Antibody mutations at an interface with the Prelamin-A/C LTD domain

The target was the LTD domain of human Prelamin-A/C: SSFSQHARTSGRVAVEEVDEEGKFVRLRNKSNEDQSMGNWQIKRQNGDDPLLTYRFPPKFTLKAGQVVTIWAAGAGATHSPPTDLVWKAQNTWGCGNSLRTALINSTGEEVAMRKLVR

The starting antibody Fv, numbered sequentially along each chain: VH: QVELVQSGAEVKKPGESLKISCKGSGYTFTDYNIGWVRQAPGKGLEWMGIILPEFDVTRYSPSFQGQVTISADKSISTAYLQWSSLKASDTAMYYCATATFLVDGLVYWGQGTLVTVSS VL: DIALTQPASVSGSPGQSITISCTGTSSDAEDFDFVSWYQQHPGKAPKLMIYDVSDRRSGVSNRFSGSKSGNTASLTISGLQAEDEADYYCSSGLFGQTKYVFGGGTKLTVL

Predicted complex (target, then binder):
Amino acid sequence: SSFSQHARTSGRVAVEEVDEEGKFVRLRNKSNEDQSMGNWQIKRQNGDDPLLTYRFPPKFTLKAGQVVTIWAAGAGATHSPPTDLVWKAQNTWGCGNSLRTALINSTGEEVAMRKLVR
Amino acid sequence: QVELVQSGAEVKKPGESLKISCKGSGYTFTDYNIGWVRQAPGKGLEWMGIILPEFDVTRYSPSFQGQVTISADKSISTAYLQWSSLKASDTAMYYCATATFLVDGLVYWGQGTLVTVSS
Amino acid sequence: DIALTQPASVSGSPGQSITISCTGTSSDAEDFDFVSWYQQHPGKAPKLMIYDVSDRRSGVSNRFSGSKSGNTASLTISGLQAEDEADYYCSSGLFGQTKYVFGGGTKLTVL
Repeated sequence: SSFSQHARTSGRVAVEEVDEEGKFVRLRNKSNEDQSMGNWQIKRQNGDDPLLTYRFPPKFTLKAGQVVTIWAAGAGATHSPPTDLVWKAQNTWGCGNSLRTALINSTGEEVAMRKLVR
Repeated sequence: QVELVQSGAEVKKPGESLKISCKGSGYTFTDYNIGWVRQAPGKGLEWMGIILPEFDVTRYSPSFQGQVTISADKSISTAYLQWSSLKASDTAMYYCATATFLVDGLVYWGQGTLVTVSS
Repeated sequence: DIALTQPASVSGSPGQSITISCTGTSSDAEDFDFVSWYQQHPGKAPKLMIYDVSDRRSGVSNRFSGSKSGNTASLTISGLQAEDEADYYCSSGLFGQTKYVFGGGTKLTVL
């Protein structure tokens, strides 16, 4: 069956897409201003599985209107900043019936999320 | 298995200071946030605040801002709740509990620390 | 800024179903996407039963279910058993964590 999706964004950057097969998480800067994202994190939890944490490099900026895709290592993508970042330590973002993804800024605030549930 | 163990019950007088502890085990301490919850005798649950050890950030409920200090020592996997000057109205059970950003709830709870403040 | 209102008490007989309500008393309806339910027996720490409105914590009986309609979340307990007699608290606002709040609690009596 298909996923229902729920998303919330309180800042400039949204969790635009979460791949159901665990290949990637995609973020979009929905604003007209650049967003510095150094040391920001994406946290992922699938059902009751252990928490996954991706950390952005110390210096990373997502320009106004732009998209960045964070690929799991097993997806076969090429690391090509600033549009494509590969998480070398993590083979998959994982799958399941409840896929929860949150974007956490450098002071620990959750500024965006996307939940997929079936 | 995740476990939170709190320090023992305390009997104090008004004006005294107090620091109670919550030691986590069975997980990587910085993976979870630690919240504090008060329950006065015969009353409901009240949110006090949370520490995010990964970020060295502490956040307080408005009712408790300036009333208590929440802290942690990552080297011994322990969170703390502290008063500089106790009041009789601080008499309550105090719980620590784990939170993540992704499970909207306090999943693992300590056993509670009863604090009694009487003259 | 949200406040959560629960009935002070509810009761039911063994085998029946009961529902405990939790109504938001502010205009922050988005906070209701993150409602959780806790069970607390006397002298014990609370136990998380339901999170995110309807998601059952691993190991919690399927007799417990959560739902939401508008500003009101509901915990339904089917097939009531004596051990369900406890206090039940709803909570909301863990997203962002500066506005997390508990409802006043509901005492469930099994008669």

All structures and effects on binding described here were computed, not measured in an experiment.

1. Heavy Leu52 to Tyr with heavy Phe55 to Thr left predicted binding about the same, so the starting design remained the template. Tyr52 extended the contact with target Gly108 to Glu109. Thr55 traded the ring's broad packing, including target Gln41 and Ile104, for a hydrogen bond to the target Thr107 backbone. The antibody also shifted, and gains may have offset losses.

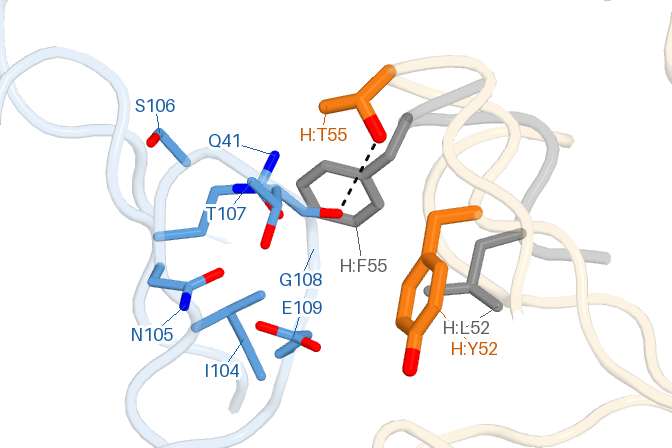
Heavy Leu52 to Tyr and Phe55 to Thr, with old side chains gray, new ones orange, and target residues including Gln41, Thr107 and Glu109 blue. Throughout, dashed lines are the polar contacts of just the one model drawn; the text follows the consensus of the predictions, so the two can differ.

2. Heavy Phe55 to His was predicted to bind far better and became the template. The smaller ring touched only target Thr107 and Gly108, which hardly explains the gain. The antibody settled differently, however, bringing heavy Asp31 and Thr100 against target Leu51 and heavy Val57 against target Thr107, so the benefit may have come from repositioning.

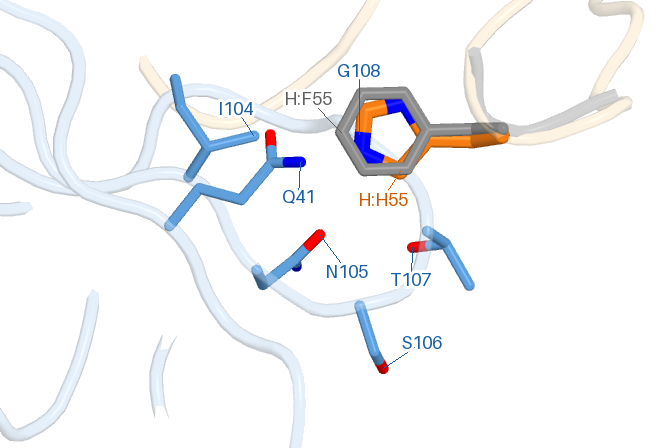
Heavy Phe55 to His beside target Gln41 and Ile104 through Gly108.

3. Heavy His55 to Phe, Phe101 to Leu and Leu102 to Gln, together with light Gly93 to Lys, improved predicted binding, and all were carried forward. Phe55 recovered its broad packing. Leu101 lay against target Lys43 through Gln45 and Leu51, its backbone bonding to target Arg100. Where Leu102 had made no lasting contact, Gln102 hydrogen-bonded to target Gln45 and Ser98. Lys93 added a salt bridge to target Glu110, though close to the like-charged Arg100. No single mutation can take the credit.

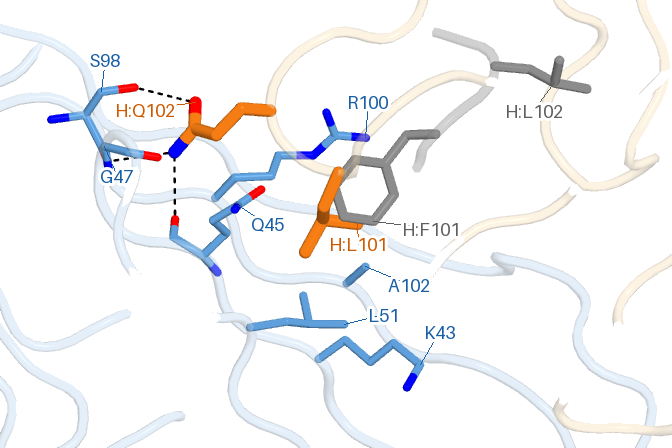
Heavy Phe101 to Leu and Leu102 to Gln, with the old binder overlaid on the new pose, near target Gln45, Leu51, Ser98 and Arg100.

4. Light Thr98 to Asn made no real difference to predicted binding and was not kept. Threonine had only grazed target Gly108 and Glu109, whereas the amide hydrogen-bonded to the Gly108 backbone. Meanwhile, heavy Arg59 and light Gly96 lost their bonds to the target backbone at Thr107 and Glu110, possibly cancelling that gain.

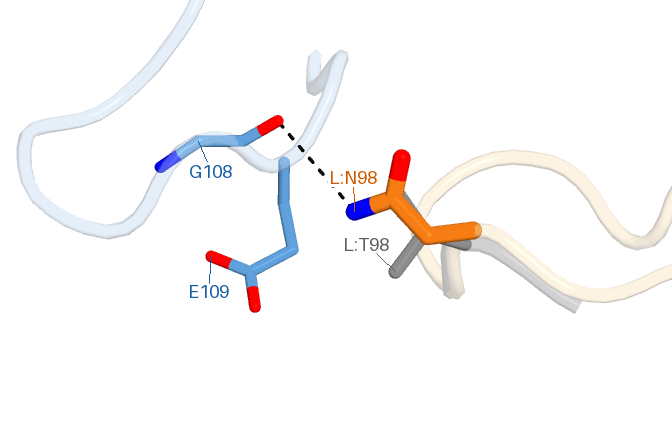
Light Thr98 to Asn beside target Gly108 and Glu109.

5. Heavy Thr28 to Asn plus light Thr98 to Asn was predicted to bind much like the template, which stayed. Heavy position 28 had no stable contact with either side chain, and light Asn98 repeated the exchange of hydrogen bonds seen in variant 4.

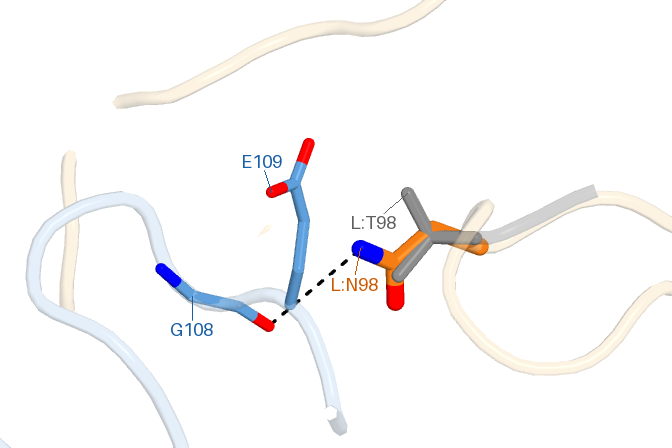
Light Thr98 to Asn, shown with target Gly108 and Glu109.

6. With light Gln97 to Lys and Thr98 to Asn, the antibody was predicted to bind slightly better, and this became the template. Asn98 again bonded to the target Gly108 backbone. Comparison with variant 4 points to Lys97 as the difference, but neither it nor the glutamine consistently touched the target, so the contacts leave the small gain unexplained.

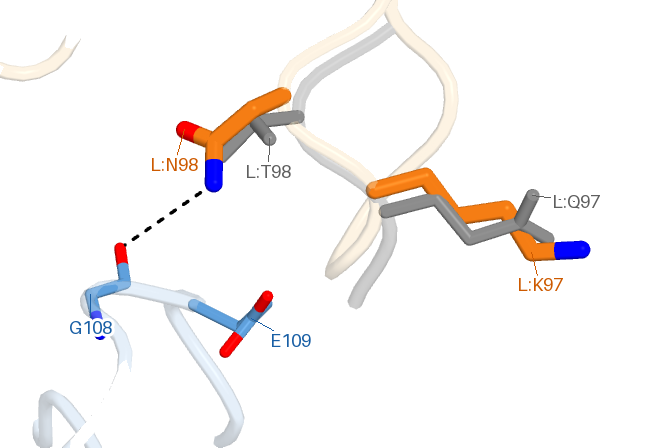
Light Gln97 to Lys and Thr98 to Asn, with target Gly108 and Glu109.

7. Light Phe95 to Lys made predicted binding far worse and was dropped. The ring had covered target Arg8, Ser10 and the stretch from Glu110 to Met113. Lysine retained only the Ser10 contact and added a bond to the target Thr9 backbone. A flexible, charged chain was probably a poor cover for the nonpolar surface around target Val111, Ala112 and Met113.

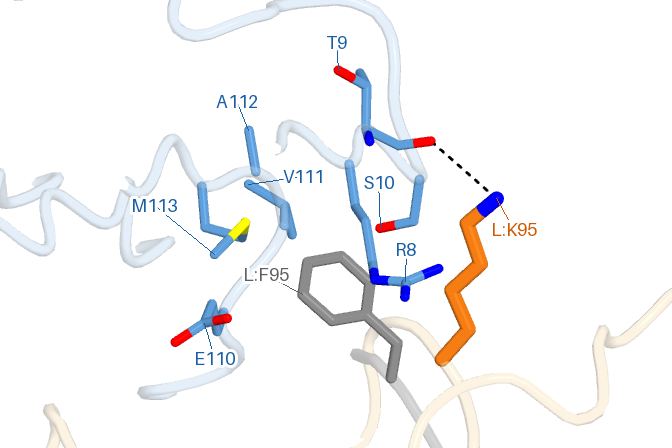
Light Phe95 to Lys among target Arg8 through Ser10 and Glu110 through Met113.

8. After light Asn98 to Ser, predicted binding was essentially unchanged, and the template kept asparagine. Serine hydrogen-bonded to target Glu109 in place of the Gly108 backbone, suggesting that this loop offers comparable partners to different small polar residues.

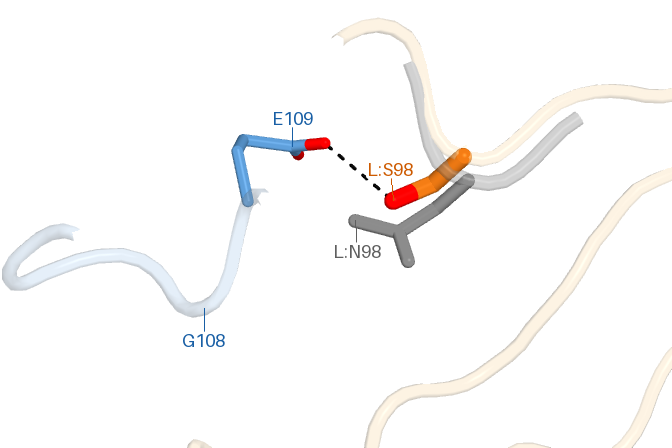
Light Asn98 to Ser next to target Gly108 and Glu109.

9. The variant combining heavy Glu54 to Leu, Phe55 to Leu and Asp104 to Phe with light Phe95 to Trp was predicted to bind far worse and was discarded. Leu54 gave up the salt bridges to target Lys43 and Arg55, Phe104 gave up the one to target Arg100, and Leu55 reached only target Ser106 and Thr107. Trp95 preserved the old ring's contacts. Removing acidic partners from a basic surface is a plausible cause, although this variant could not separate the effects.

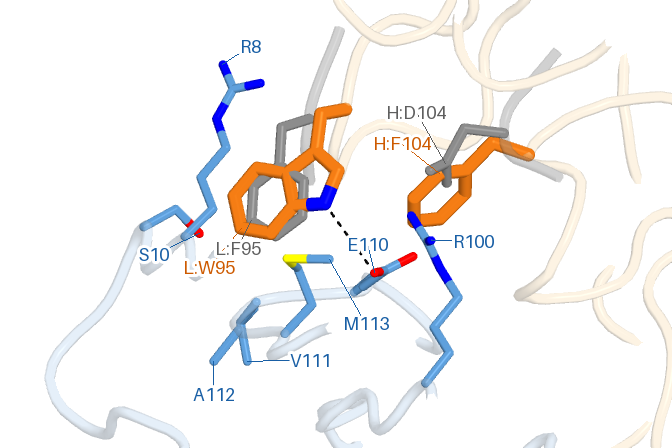
Light Phe95 to Trp and heavy Asp104 to Phe, with target Arg8, Arg100 and Glu110 through Met113.

10. Heavy Phe55 to His with light Asn98 to Thr had little effect on predicted binding, leaving the template in place. His55 lost contact with target Ile104 and Ser106 but hydrogen-bonded to Gln41, while Thr98 surrendered the bond to target Gly108. Histidine's large advantage in variant 2 did not recur, so it probably depended on the surrounding residues of that earlier design.

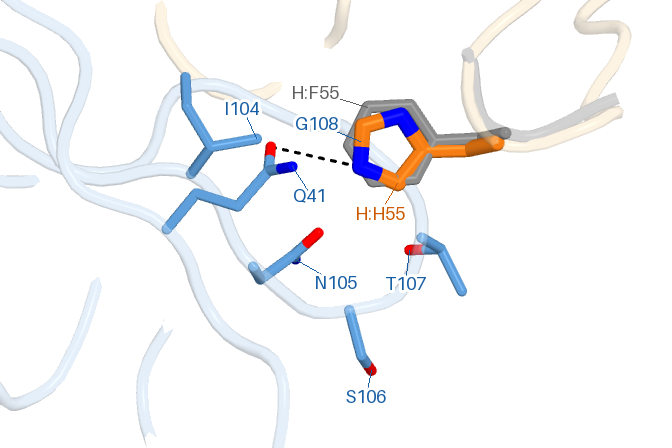
Heavy Phe55 to His near target Gln41, Ile104, Thr107 and Gly108.

11. Heavy Phe55 to His, along with light Glu30 to Gly, Lys93 to Tyr and Asn98 to Thr, was predicted to bind about as well as the template and was not adopted. His55 and Thr98 behaved much as in variant 10. Gly30 lost the salt bridge to target Arg8, and Tyr93 replaced the one to target Glu110 with a hydrogen bond. Heavy Asp104 also lost its pairing with target Arg100. These charge pairs appeared dispensable in this combination.

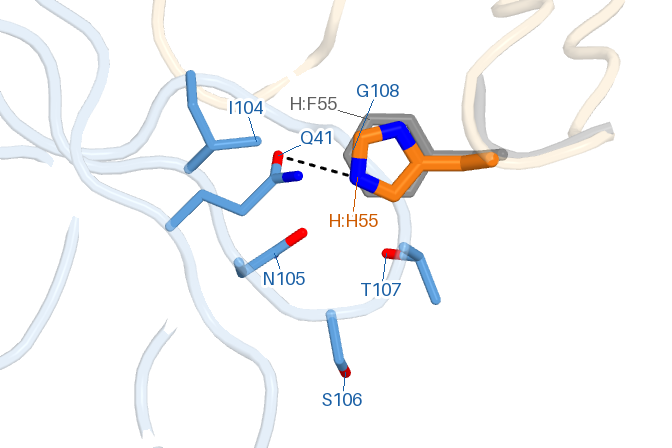
Heavy Phe55 to His, shown with target Gln41 and Ile104 through Gly108.

12. Light Phe95 to Trp alone left predicted binding level, and phenylalanine stayed. The indole covered the same patch, reached target Thr9 and hydrogen-bonded to target Glu110, which lost its salt bridge with light Lys93. Either aromatic ring seemed to suit the site, making tryptophan an unlikely sole cause of the decline in variant 9.

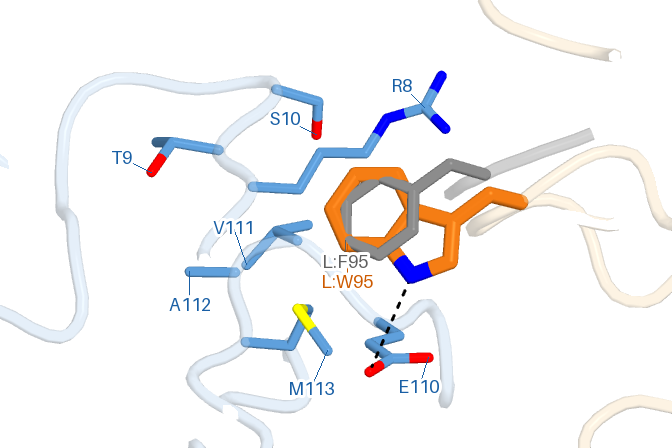
Light Phe95 to Trp among target Arg8 through Ser10 and Glu110 through Met113.

13. Heavy Asp31 to Leu was predicted to bind neither better nor worse and was set aside. Both side chains rested against target Leu51, and the more hydrophobic one picked up no new partner.

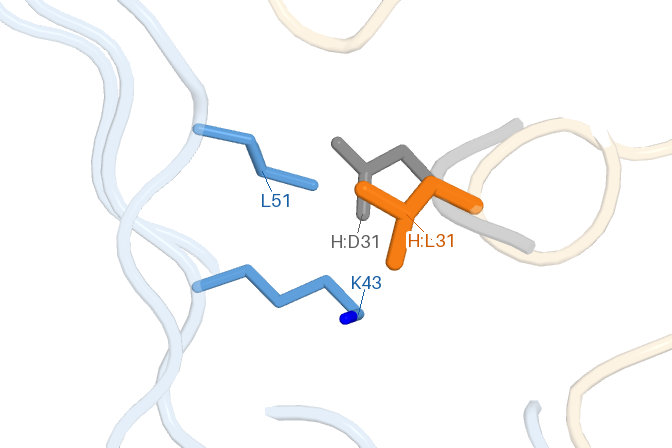
Heavy Asp31 to Leu beside target Lys43 and Leu51.

14. Heavy Phe55 to Tyr and Leu101 to Phe, with light Glu30 to Gly and Lys93 to Tyr, produced no appreciable change in predicted binding, and the template stood. Tyr55 hydrogen-bonded to target Gln41 but left Ile104. Phe101 kept the backbone bonds to target Gln45 and Arg100 while moving some packing to Ala102 and Ile104. The light mutations removed salt bridges as in variant 11, again with no evident net cost.

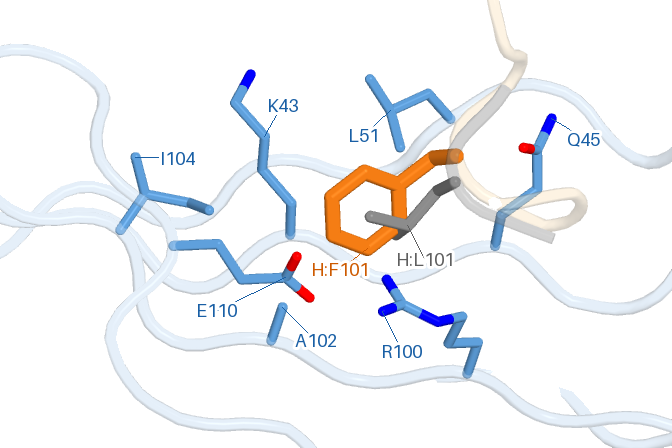
Heavy Leu101 to Phe with target Lys43, Gln45, Leu51, Arg100, Ala102 and Ile104.

15. Heavy Glu54 to Tyr probably worsened predicted binding and was not retained. Tyrosine hydrogen-bonded to target Gln41 and Arg55 and lay against them, but could not reproduce glutamate's salt bridges to target Lys43 and Arg55. Neutral contacts may have been an incomplete substitute for charge.

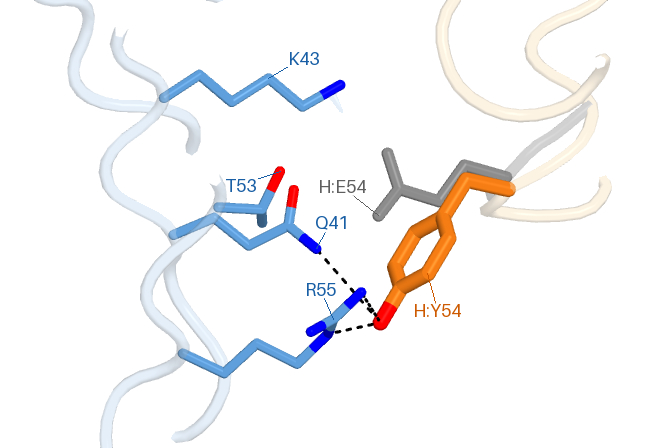
Heavy Glu54 to Tyr near target Gln41, Lys43, Thr53 and Arg55.

16. Heavy Ile34 to Val with light Glu30 to Arg roughly matched the template in predicted binding and did not replace it. Heavy position 34 made no persistent target contact before or after. Arg30 kept the backbone hydrogen bond to target Arg8 and lay alongside it despite the like charge, further suggesting that the original salt bridge contributed little.

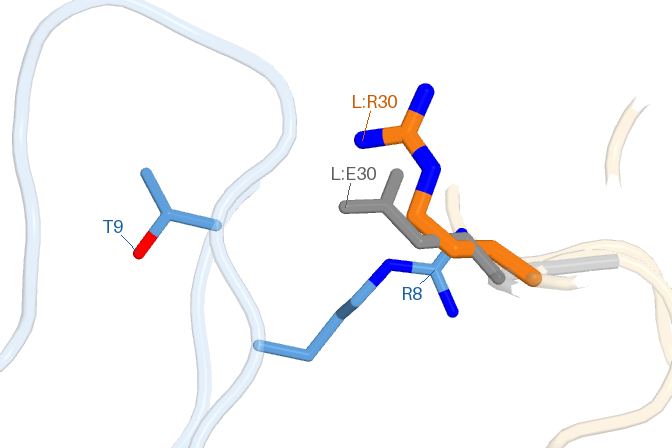
Light Glu30 to Arg beside target Arg8 and Thr9.

17. Heavy Glu54 to Ser was predicted to bind worse, so glutamate remained. The short, neutral side chain only brushed target Gln41 and Arg55, losing the hydrogen bond and the salt bridges. Together with the tyrosine and leucine variants, this suggested that the site favors a negative charge with enough reach.

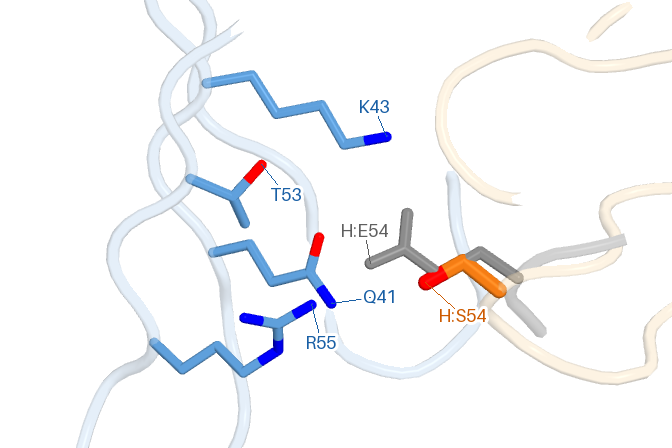
Heavy Glu54 to Ser with target Gln41, Lys43, Thr53 and Arg55.

The best design was variant 6, predicted to bind far better than the start, with a confidently modelled interface. It carried heavy Phe101 to Leu and Leu102 to Gln, and light Gly93 to Lys, Gln97 to Lys and Thr98 to Asn.

Its sequence: VH: QVELVQSGAEVKKPGESLKISCKGSGYTFTDYNIGWVRQAPGKGLEWMGIILPEFDVTRYSPSFQGQVTISADKSISTAYLQWSSLKASDTAMYYCATATLQVDGLVYWGQGTLVTVSS VL: DIALTQPASVSGSPGQSITISCTGTSSDAEDFDFVSWYQQHPGKAPKLMIYDVSDRRSGVSNRFSGSKSGNTASLTISGLQAEDEADYYCSSKLFGKNKYVFGGGTKLTVL

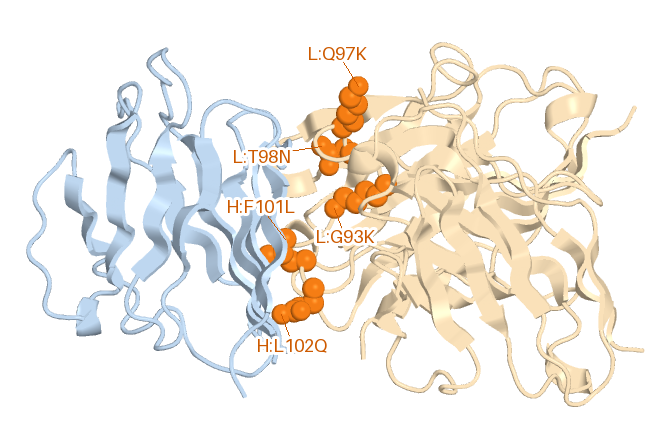
The whole final complex, with the target pale blue, the binder pale orange and side chains that differ from the start as orange spheres.

Against this target, the predictions most clearly favor glutamate at heavy 54, facing target Lys43 and Arg55, and phenylalanine or tryptophan at light 95, covering target Glu110 through Met113. They also favor a heavy CDR3 with a hydrophobic residue at 101 against target Leu51 and glutamine at 102 bonding to target Gln45 and Ser98, although those positions were changed only in combinations. Heavy 55 accommodates several aromatic rings against target Thr107 and Gly108, with the preference apparently depending on context. Light 98 accepts small polar residues, and charge seems optional at light 30, light 93 and heavy 31. The changes to avoid, by these predictions, are neutralizing heavy 54 and exchanging the ring at light 95 for a flexible, charged side chain.